Target, a bacterial DUF2914 domain-containing protein: MSCTRVGLADTEKNTLKLVHAVMCEEIENYLPVYPAVVFSIAQEKIICFTTFDPVPETMDIFHKWYKRDHLVSLAKLTLKPPKWSSFSSMQLRNLDKGPWRVDIENADGLILKTLRFSISD

Starting antibody Fv, its heavy and light chains each numbered sequentially: VH: QVQLVQSGAEVKKPGASVKVSCKGSGYTFTDYYMHWVRQAPGQRLEWIGEIDAYDGVTKYNQKFKGRVTLTVDISASTAYMELSSLRSEDTAVYYCAREADLPSLGIWGQGTLVTVSS VL: DVVMTQSPLSLPVTPGEPASISCRSSQSLADFNGSSYLNWYLQKPGQSPQLLIYGVSTRASGVPDRFSGSGSGTDFTLKISRVEAEDVGVYYCMQGFDYPPTFGQGTKVEIK

The two are predicted to dock like this:
């Protein structure tokens, strides 16, 4: 048992929590469909879908899209309480084959999760 | 320290070809696209094309398609731009530039003056 | 091709004063995620271009904080809060959204 502090008890906080993160081909009925870790270059676009629960206050998170470790797109996504799903997407071009990732970051730049995937023929 | 070093200045006659080299150092050559951009005297910068150093796949500005060829030699960490059927209006400084974040041109070579005159 | 239009084309400045350069594109430069592919370069006399700002507002490594970028859609601005003698040269905006990437005409900044 830890020592009891003299004075105030620790303040309970609602903290932002990432509860679902996936790369997928489509959004249907506000849900990700056809999740994968390898996508065809023939796909017109690919999607990064995230759900946060709880969301303690209106706040921002980021999807940072990297191709071979180079940032190629950044999505700022505003979350609202109490729970929020959002997505970002990339349109694929013929030079986009190879290893990719999306880093999901909070406003302070802390990486909450990394989704790795690849684009092939 | 990331560095792009280009070959020296060239003087060419109309109808000739020129091949400019761009050697990269201080980074993993195959991880980056290499771009080529030119600047004619008193003119704005003009994009020529790009090459993926990983697999050699290219994209060209349509103005130069048919006259420009971009290649890489991975073992030498060197990109090349060849421009054929030279005209006097091709007189310019030619730059290589390495792609960086949010498709920007973060590192530039020192430039290679190509002069086309009869 | 996306046309990039800068103004002014010539900008004489007094050291210590602010400067502002406008860049307009003929179409939106934003992707599906809202990232805009608008970059700023400085070409000092006798030098290669150097990247100043990418993604509208992000300063490249080593670029002083007196440089700032802003804008959205088709209208973008580069500001220098206090011009220094070393800031002279030609400033270019560039779009990387659509092929071919294209540059503005340039804005020549020089000391009065």
């Amino acid at each position: 048992m830890s020592c009891t502090r003299v004075g105030l008890a620790d303040t309970e906080k609602n903290t932002l929590k990432l509860v679902h993160a996936v790369m997928c081909e489509e959004i249907e009925n506000y849900l990700p469909v056809y999740p994968a870790v390898v996508f065809s270059i023939a796909q017109e676009k690919i999607i990064c879908f995230t759900t946060f629960d709880p969301v303690p206050e209106t706040m921002d998170i980021f999807h940072k899209w990297y191709k071979r470790d180079h940032l190629v797109s950044l999505a700022k996504l505003t979350l609202k309480p109490p729970k929020w799903s959002s997505f970002s997407s990339m349109q694929l071009r013929n030079l986009d084959k190879g290893p990719w990732r999306v880093d999901i970051e909070n406003a302070d730049g802390l990486i909450l999760k990394t989704l790795r995937f690849s684009i092939s023929d | 320290q990331v560095q792009l070093v280009q070959s020296g200045a060239e003087v060419k006659k109309p109808g000739a070809s020129v091949k400019v080299s761009c050697k990269g150092s201080g980074y993993t050559f195959t991880d980056y696209y290499m771009h080529w951009v030119r600047q004619a005297p008193g003119q704005r910068l003009e994009w020529i094309g790009e090459i993926d150093a990983y697999d050699g796949v290219t994209k060209y500005n349509q103005k130069f398609k048919g006259r420009v060829t971009l290649t890489v030699d991975i073992s030498a960490s060197t990109a090349y731009m060849e421009l054929s059927s030279l005209r006097s209006e091709d007189t310019a400084v030619y730059y290589c530039a390495r792609e960086a974040d949010l498709p920007s041109l973060g590192i530039w070579g020192q430039g290679t003056l190509v002069t086309v005159s009869s | 091709d996306v046309v990039m239009t800068q103004s002014p084309l010539s900008l004489p400045v007094t050291p210590g004063e602010p400067a502002s350069i406008s860049c307009r594109s003929s179409q939106s430069l934003a992707d599906f995620n809202g990232s805009s592919y608008l970059n700023w370069y400085l070409q000092k006399p006798g030098q290669s271009p150097q990247l100043l700002i990418y993604g509208v507002s992000t300063r490249a490594s080593g670029v002083p904080d007196r440089f700032s970028g802003s804008g959205s859609g088709t209208d973008f601005t580069l500001k220098i809060s206090r011009v220094e003698a070393e800031d002279v040269g030609v400033y270019y905006c560039m779009q990387g959204f659509d092929y071919p990437p294209t540059f503005g005409q340039g804005t020549k900044v020089e000391i009065k």

All structures and binding outcomes here are computed predictions, and none has been measured.

## Design 1

Problem: Are threonine in place of heavy Asp52, tryptophan in place of heavy Tyr54 and tyrosine in place of light Phe32 likely to strengthen binding?

Solution: No, they probably weaken it. Neither this design nor the start docks reliably, so contacts cannot explain why. The start remains the incumbent.

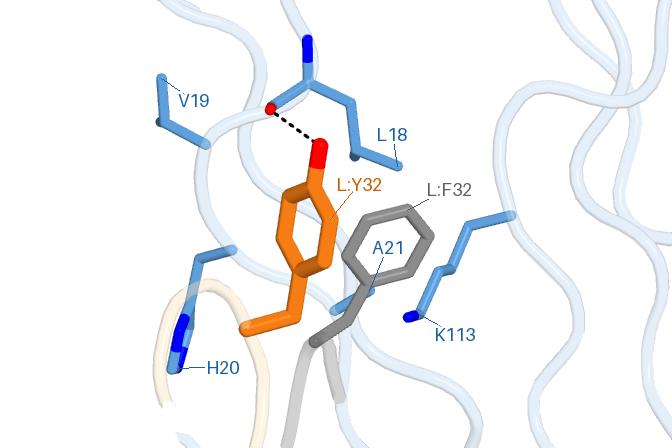
Tyrosine (orange) in place of light Phe32 (gray), with target His20 and Lys113 (blue), the old binder overlaid on the new pose. These views use one predicted model apiece and draw its polar contacts as dashes; some don't hold up in repeat predictions, and the text doesn't count them.

## Design 2

Problem: How is predicted binding affected by arginine in place of heavy Asp52?

Solution: Negatively. The substitution reverses a charge in CDR-H2, but the binder's placement stays uncertain, so no partner can be identified.

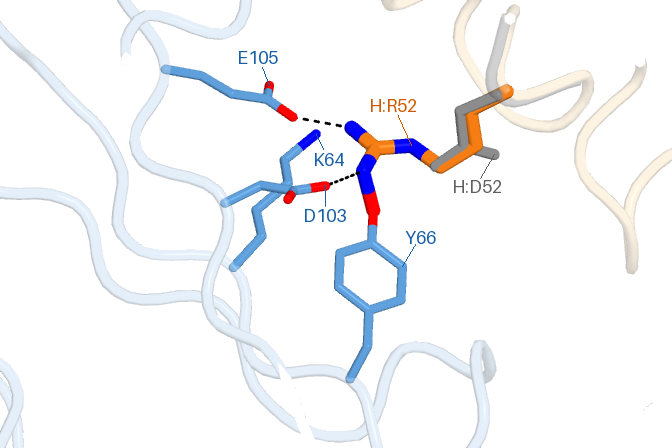
Arginine in place of heavy Asp52, with target Lys64, Tyr66, Asp103 and Glu105, the old binder overlaid on the new pose.

## Design 3

Problem: Should I expect glutamate in place of heavy Val57 to boost binding?

Solution: Yes, a boost is likely. The binder now adopts a credible pose, with this CDR-H2 glutamate forming a salt bridge to target Lys97. That pairing, impossible for valine, may help anchor it. This design becomes the incumbent.

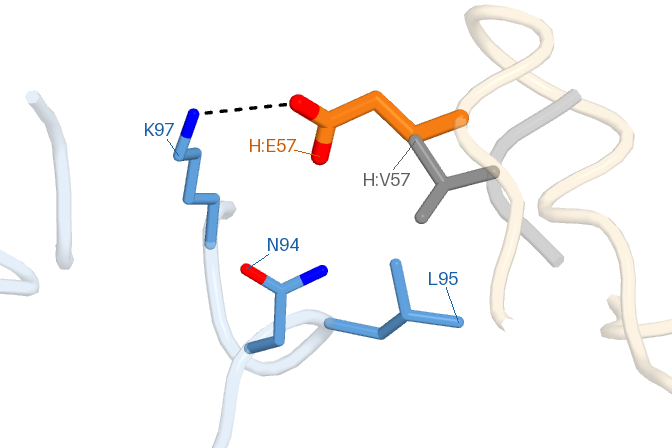
Glutamate in place of heavy Val57, with target Asn94, Leu95 and Lys97.

## Design 4

Problem: Are tyrosines in place of heavy Asp101 and Leu102 likely to strengthen binding?

Solution: No, they probably weaken it greatly. In the incumbent, both CDR-H3 residues pack against target Leu71 and hydrogen-bond to its backbone, and heavy Leu102 also meets target Val72. The variant has no dependable pose, perhaps because bulky rings cannot fit along this strand.

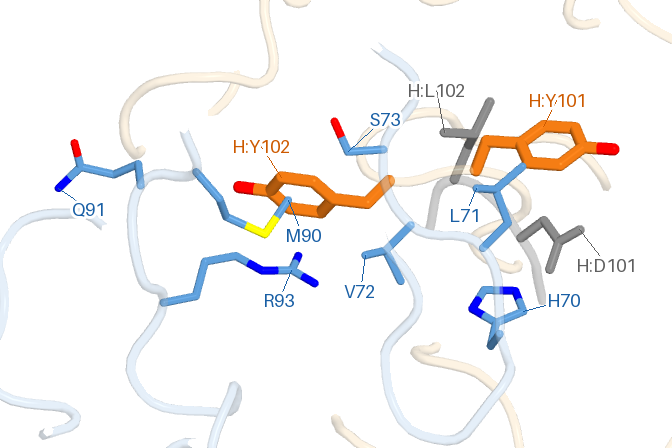
Tyrosines in place of heavy Asp101 and Leu102, with target His70, Leu71 and Val72.

## Design 5

Problem: How is predicted binding affected by tryptophan in place of heavy Tyr33, arginine in place of heavy Glu57 and tyrosine in place of light Phe97?

Solution: Very negatively, and the pose becomes uncertain. In the incumbent, heavy Tyr33 lies against target Lys67 and Leu95, heavy Glu57 pairs with target Lys97, and the light Phe97 backbone hydrogen-bonds to target Arg93. Charge reversal beside the target's Lys97 is a plausible cause, but is not tested alone.

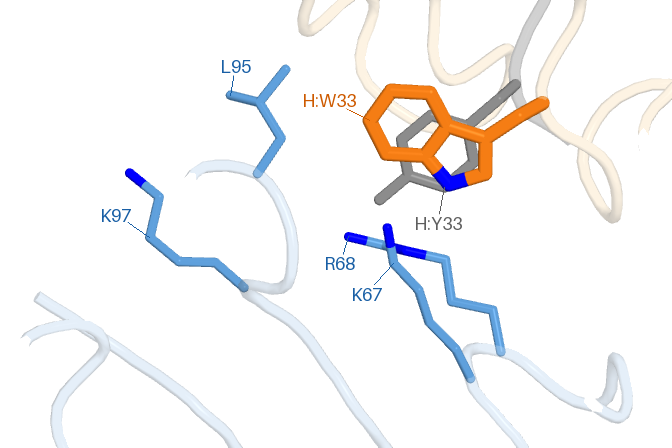
Tryptophan in place of heavy Tyr33, with target Lys67, Arg68, Leu95 and Lys97.

## Design 6

Problem: Should I expect arginines in place of heavy Tyr54 and light Gly96 to boost binding?

Solution: No, expect no change. Heavy Arg54 rests against target Arg68 as the tyrosine does, though it brings like charges together. Light position 96 only grazes target Arg93 either way. Heavy Glu57 gains packing with target Leu95, but the incumbent stays.

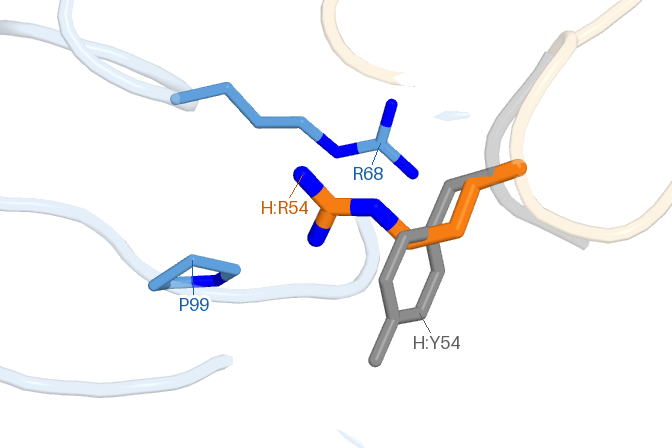
Arginine in place of heavy Tyr54, with target Arg68 and Pro99.

## Design 7

Problem: Is glycine in place of heavy Asp31 likely to strengthen binding?

Solution: No, it is probably neutral. This CDR-H1 position trades faint contact with target Arg68 and His70 for a hydrogen bond from its backbone to that histidine, while light Phe32 settles against target Lys45. These gains apparently add little, and the substitution is not kept.

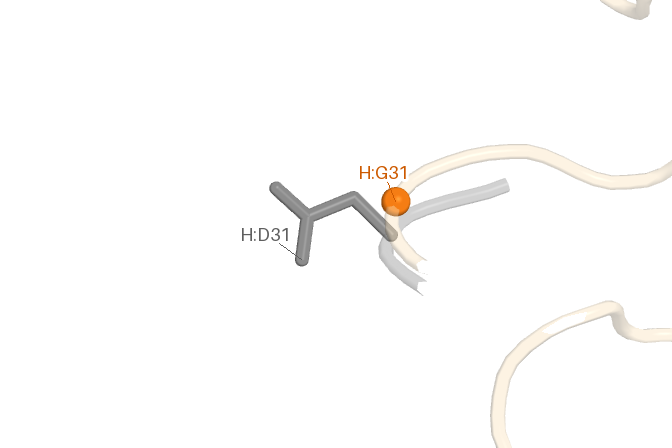
Glycine in place of heavy Asp31, with no target residue near enough to draw.

## Design 8

Problem: How is predicted binding affected by alanine in place of heavy Thr58?

Solution: It isn't, really. Threonine only brushes target Leu95 and alanine makes no lasting contact, so there seems little to lose. The incumbent stands.

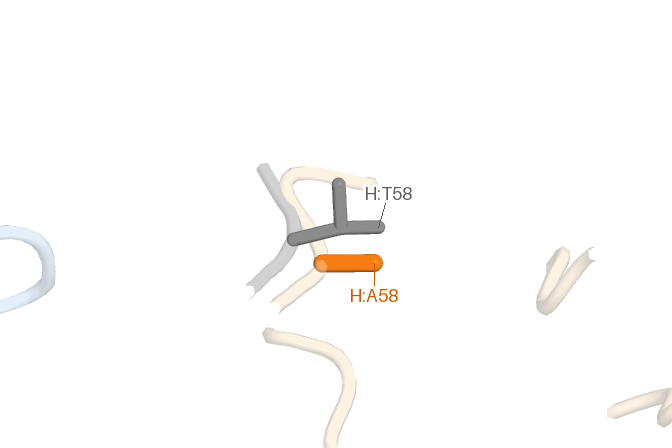
Alanine in place of heavy Thr58, with no target residue near enough to draw.

## Design 9

Problem: Should I expect tyrosine in place of light Phe32 to boost binding?

Solution: No, expect no change. In CDR-L1, tyrosine packs against target Lys45, Ser89 and Gln91, which phenylalanine merely skims, and heavy Glu57 picks up target Leu95. Closer packing here appears insufficient, so the incumbent remains.

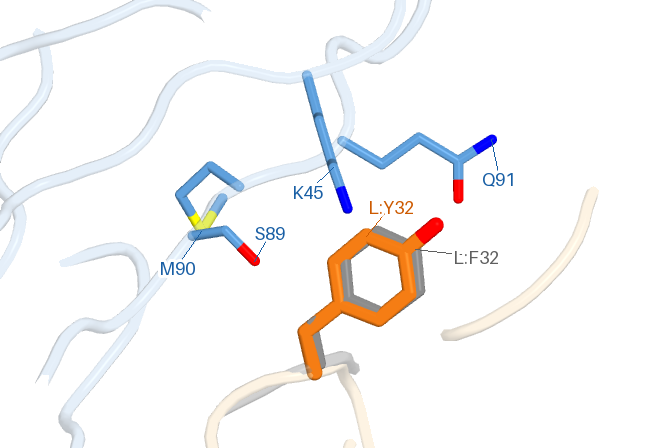
Tyrosine in place of light Phe32, with target Lys45, Ser89 and Gln91.

## Design 10

Problem: Are proline in place of heavy Ala53, arginine in place of heavy Glu99 and alanine in place of light Pro101 likely to strengthen binding?

Solution: No, they probably weaken it sharply, and no reliable pose remains. Heavy Glu99 forms a salt bridge with target Lys67, which arginine could repel. The other positions lack steady target contacts, but adding or removing proline may reshape their loops.

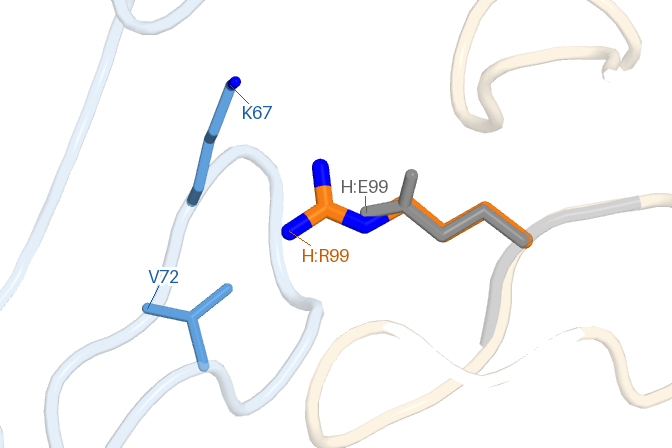
Arginine in place of heavy Glu99, with target Lys67 and Val72.

## Design 11

Problem: How is predicted binding affected by serine in place of light Phe32 and valine in place of light Ser35?

Solution: Positively. Light Ser32 replaces glancing contacts with hydrogen bonds to the backbone and side chain of target Ser89. Light position 35 exchanges a hydrogen bond to the target Leu74 backbone for packing against target Ser73 and Leu74. Either may suit these strands better, and both join the incumbent.

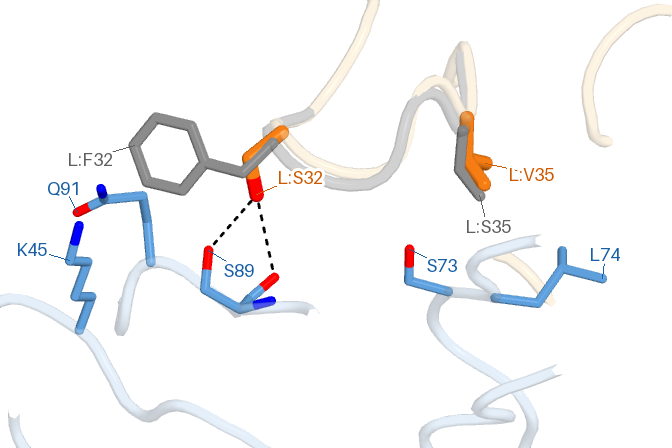
Serine and valine in place of light Phe32 and Ser35, with target Ser73, Leu74 and Ser89.

## Design 12

Problem: Should I expect arginine in place of heavy Asp52 and phenylalanine in place of heavy Leu102 to boost binding?

Solution: No, expect a steep decline, with no trustworthy pose. Heavy Asp52 forms a salt bridge with target Arg68, so arginine probably introduces repulsion; it also fares worse alone in design 2. Phenylalanine may additionally disturb the leucine's fit against target Leu71 and Val72.

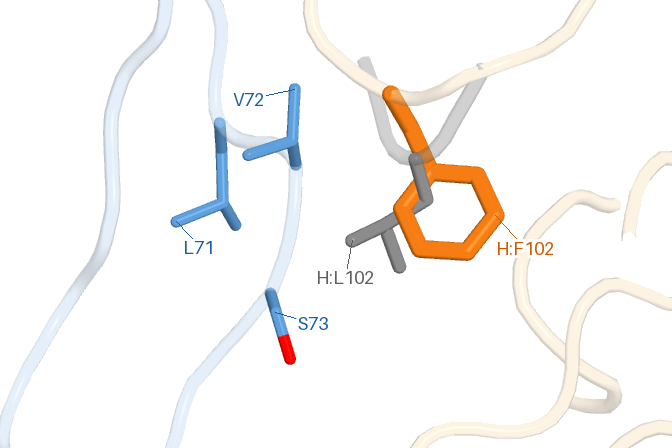
Phenylalanine in place of heavy Leu102, overlaid on the earlier pose, with target Leu71, Val72 and Ser73.

## Design 13

Problem: Are leucine in place of heavy Tyr32, tyrosine in place of heavy Thr58 and phenylalanine in place of heavy Pro103 likely to strengthen binding?

Solution: Yes, likely. Heavy position 32 still packs against target His70, and heavy position 58 still hardly reaches target Leu95. Heavy Phe103 keeps proline's contact with target Val72 and extends to target Arg93. That reach may help, though the credit cannot be separated. All three enter the incumbent.

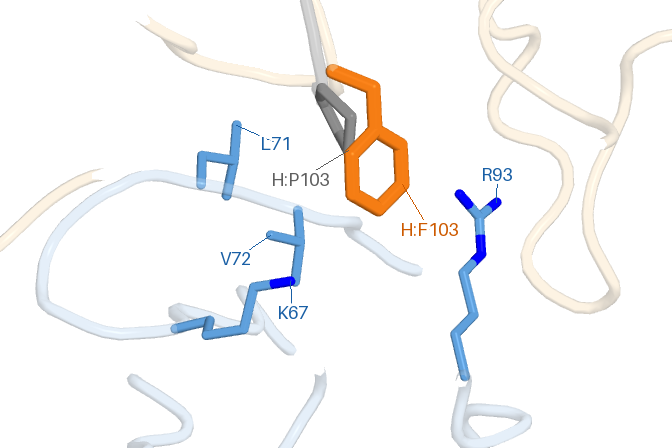
Phenylalanine in place of heavy Pro103, with target Val72 and Arg93.

## Design 14

Problem: How is predicted binding affected by arginine in place of heavy Phe103?

Solution: Positively, and the substitution is kept. Arginine still lies against target Arg93, despite their like charges, but loses target Val72, while heavy Tyr54 stops packing against target Arg68. These contacts do not explain the gain.

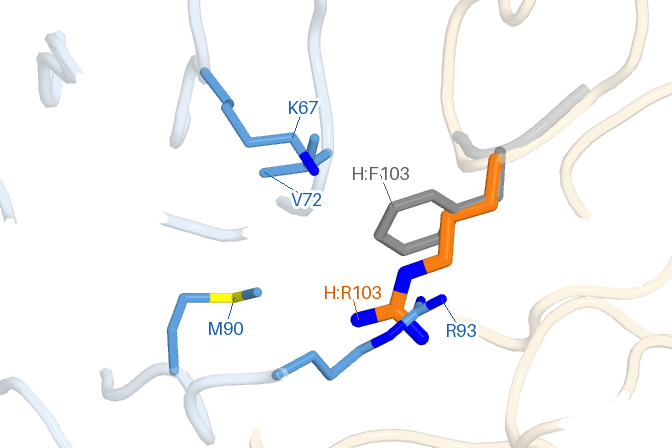
Arginine in place of heavy Phe103, with target Val72, Met90 and Arg93.

## What the predictions favor

Design 14 is the best overall, predicted to bind far better than the start: VH: QVQLVQSGAEVKKPGASVKVSCKGSGYTFTDLYMHWVRQAPGQRLEWIGEIDAYDGEYKYNQKFKGRVTLTVDISASTAYMELSSLRSEDTAVYYCAREADLRSLGIWGQGTLVTVSS VL: DVVMTQSPLSLPVTPGEPASISCRSSQSLADSNGVSYLNWYLQKPGQSPQLLIYGVSTRASGVPDRFSGSGSGTDFTLKISRVEAEDVGVYYCMQGFDYPPTFGQGTKVEIK

It carries heavy Leu32, Glu57, Tyr58 and Arg103, and light Ser32 and Val35.

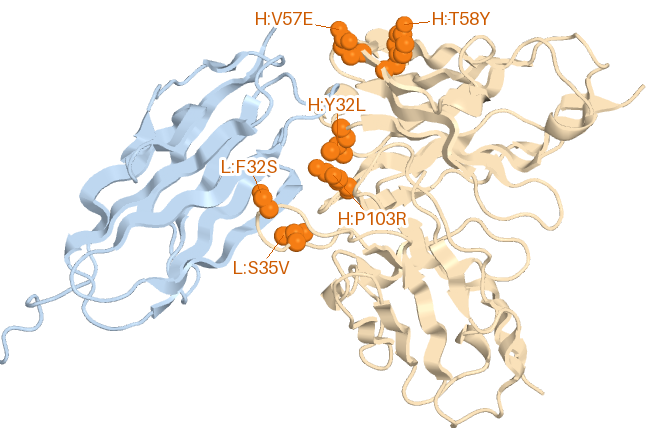
The final complex, target pale blue and binder pale orange, with side chains that differ from the start as orange spheres.

The predictions favor acidic side chains facing the target's basic loops: heavy Glu50, Asp52 and Glu57 pair with target Arg93, Arg68 and Lys97, respectively. Heavy Tyr33 adds aromatic packing against target Lys67 and Leu95. Charge matching is not the whole story, since arginine is preferred at heavy position 103.

Along the target's strands, they favor heavy Asp101 and Leu102 against target Leu71. In the light chain, polar Asp31, Ser32 and Asn33 hydrogen-bond to target Ser73 or Ser89, beside a compact, hydrophobic light Val35.

They disfavor designs with arginine at heavy position 52, 57 or 99, or larger aromatic residues at heavy position 33, 101 or 102, although among these only arginine at 52 is tested alone.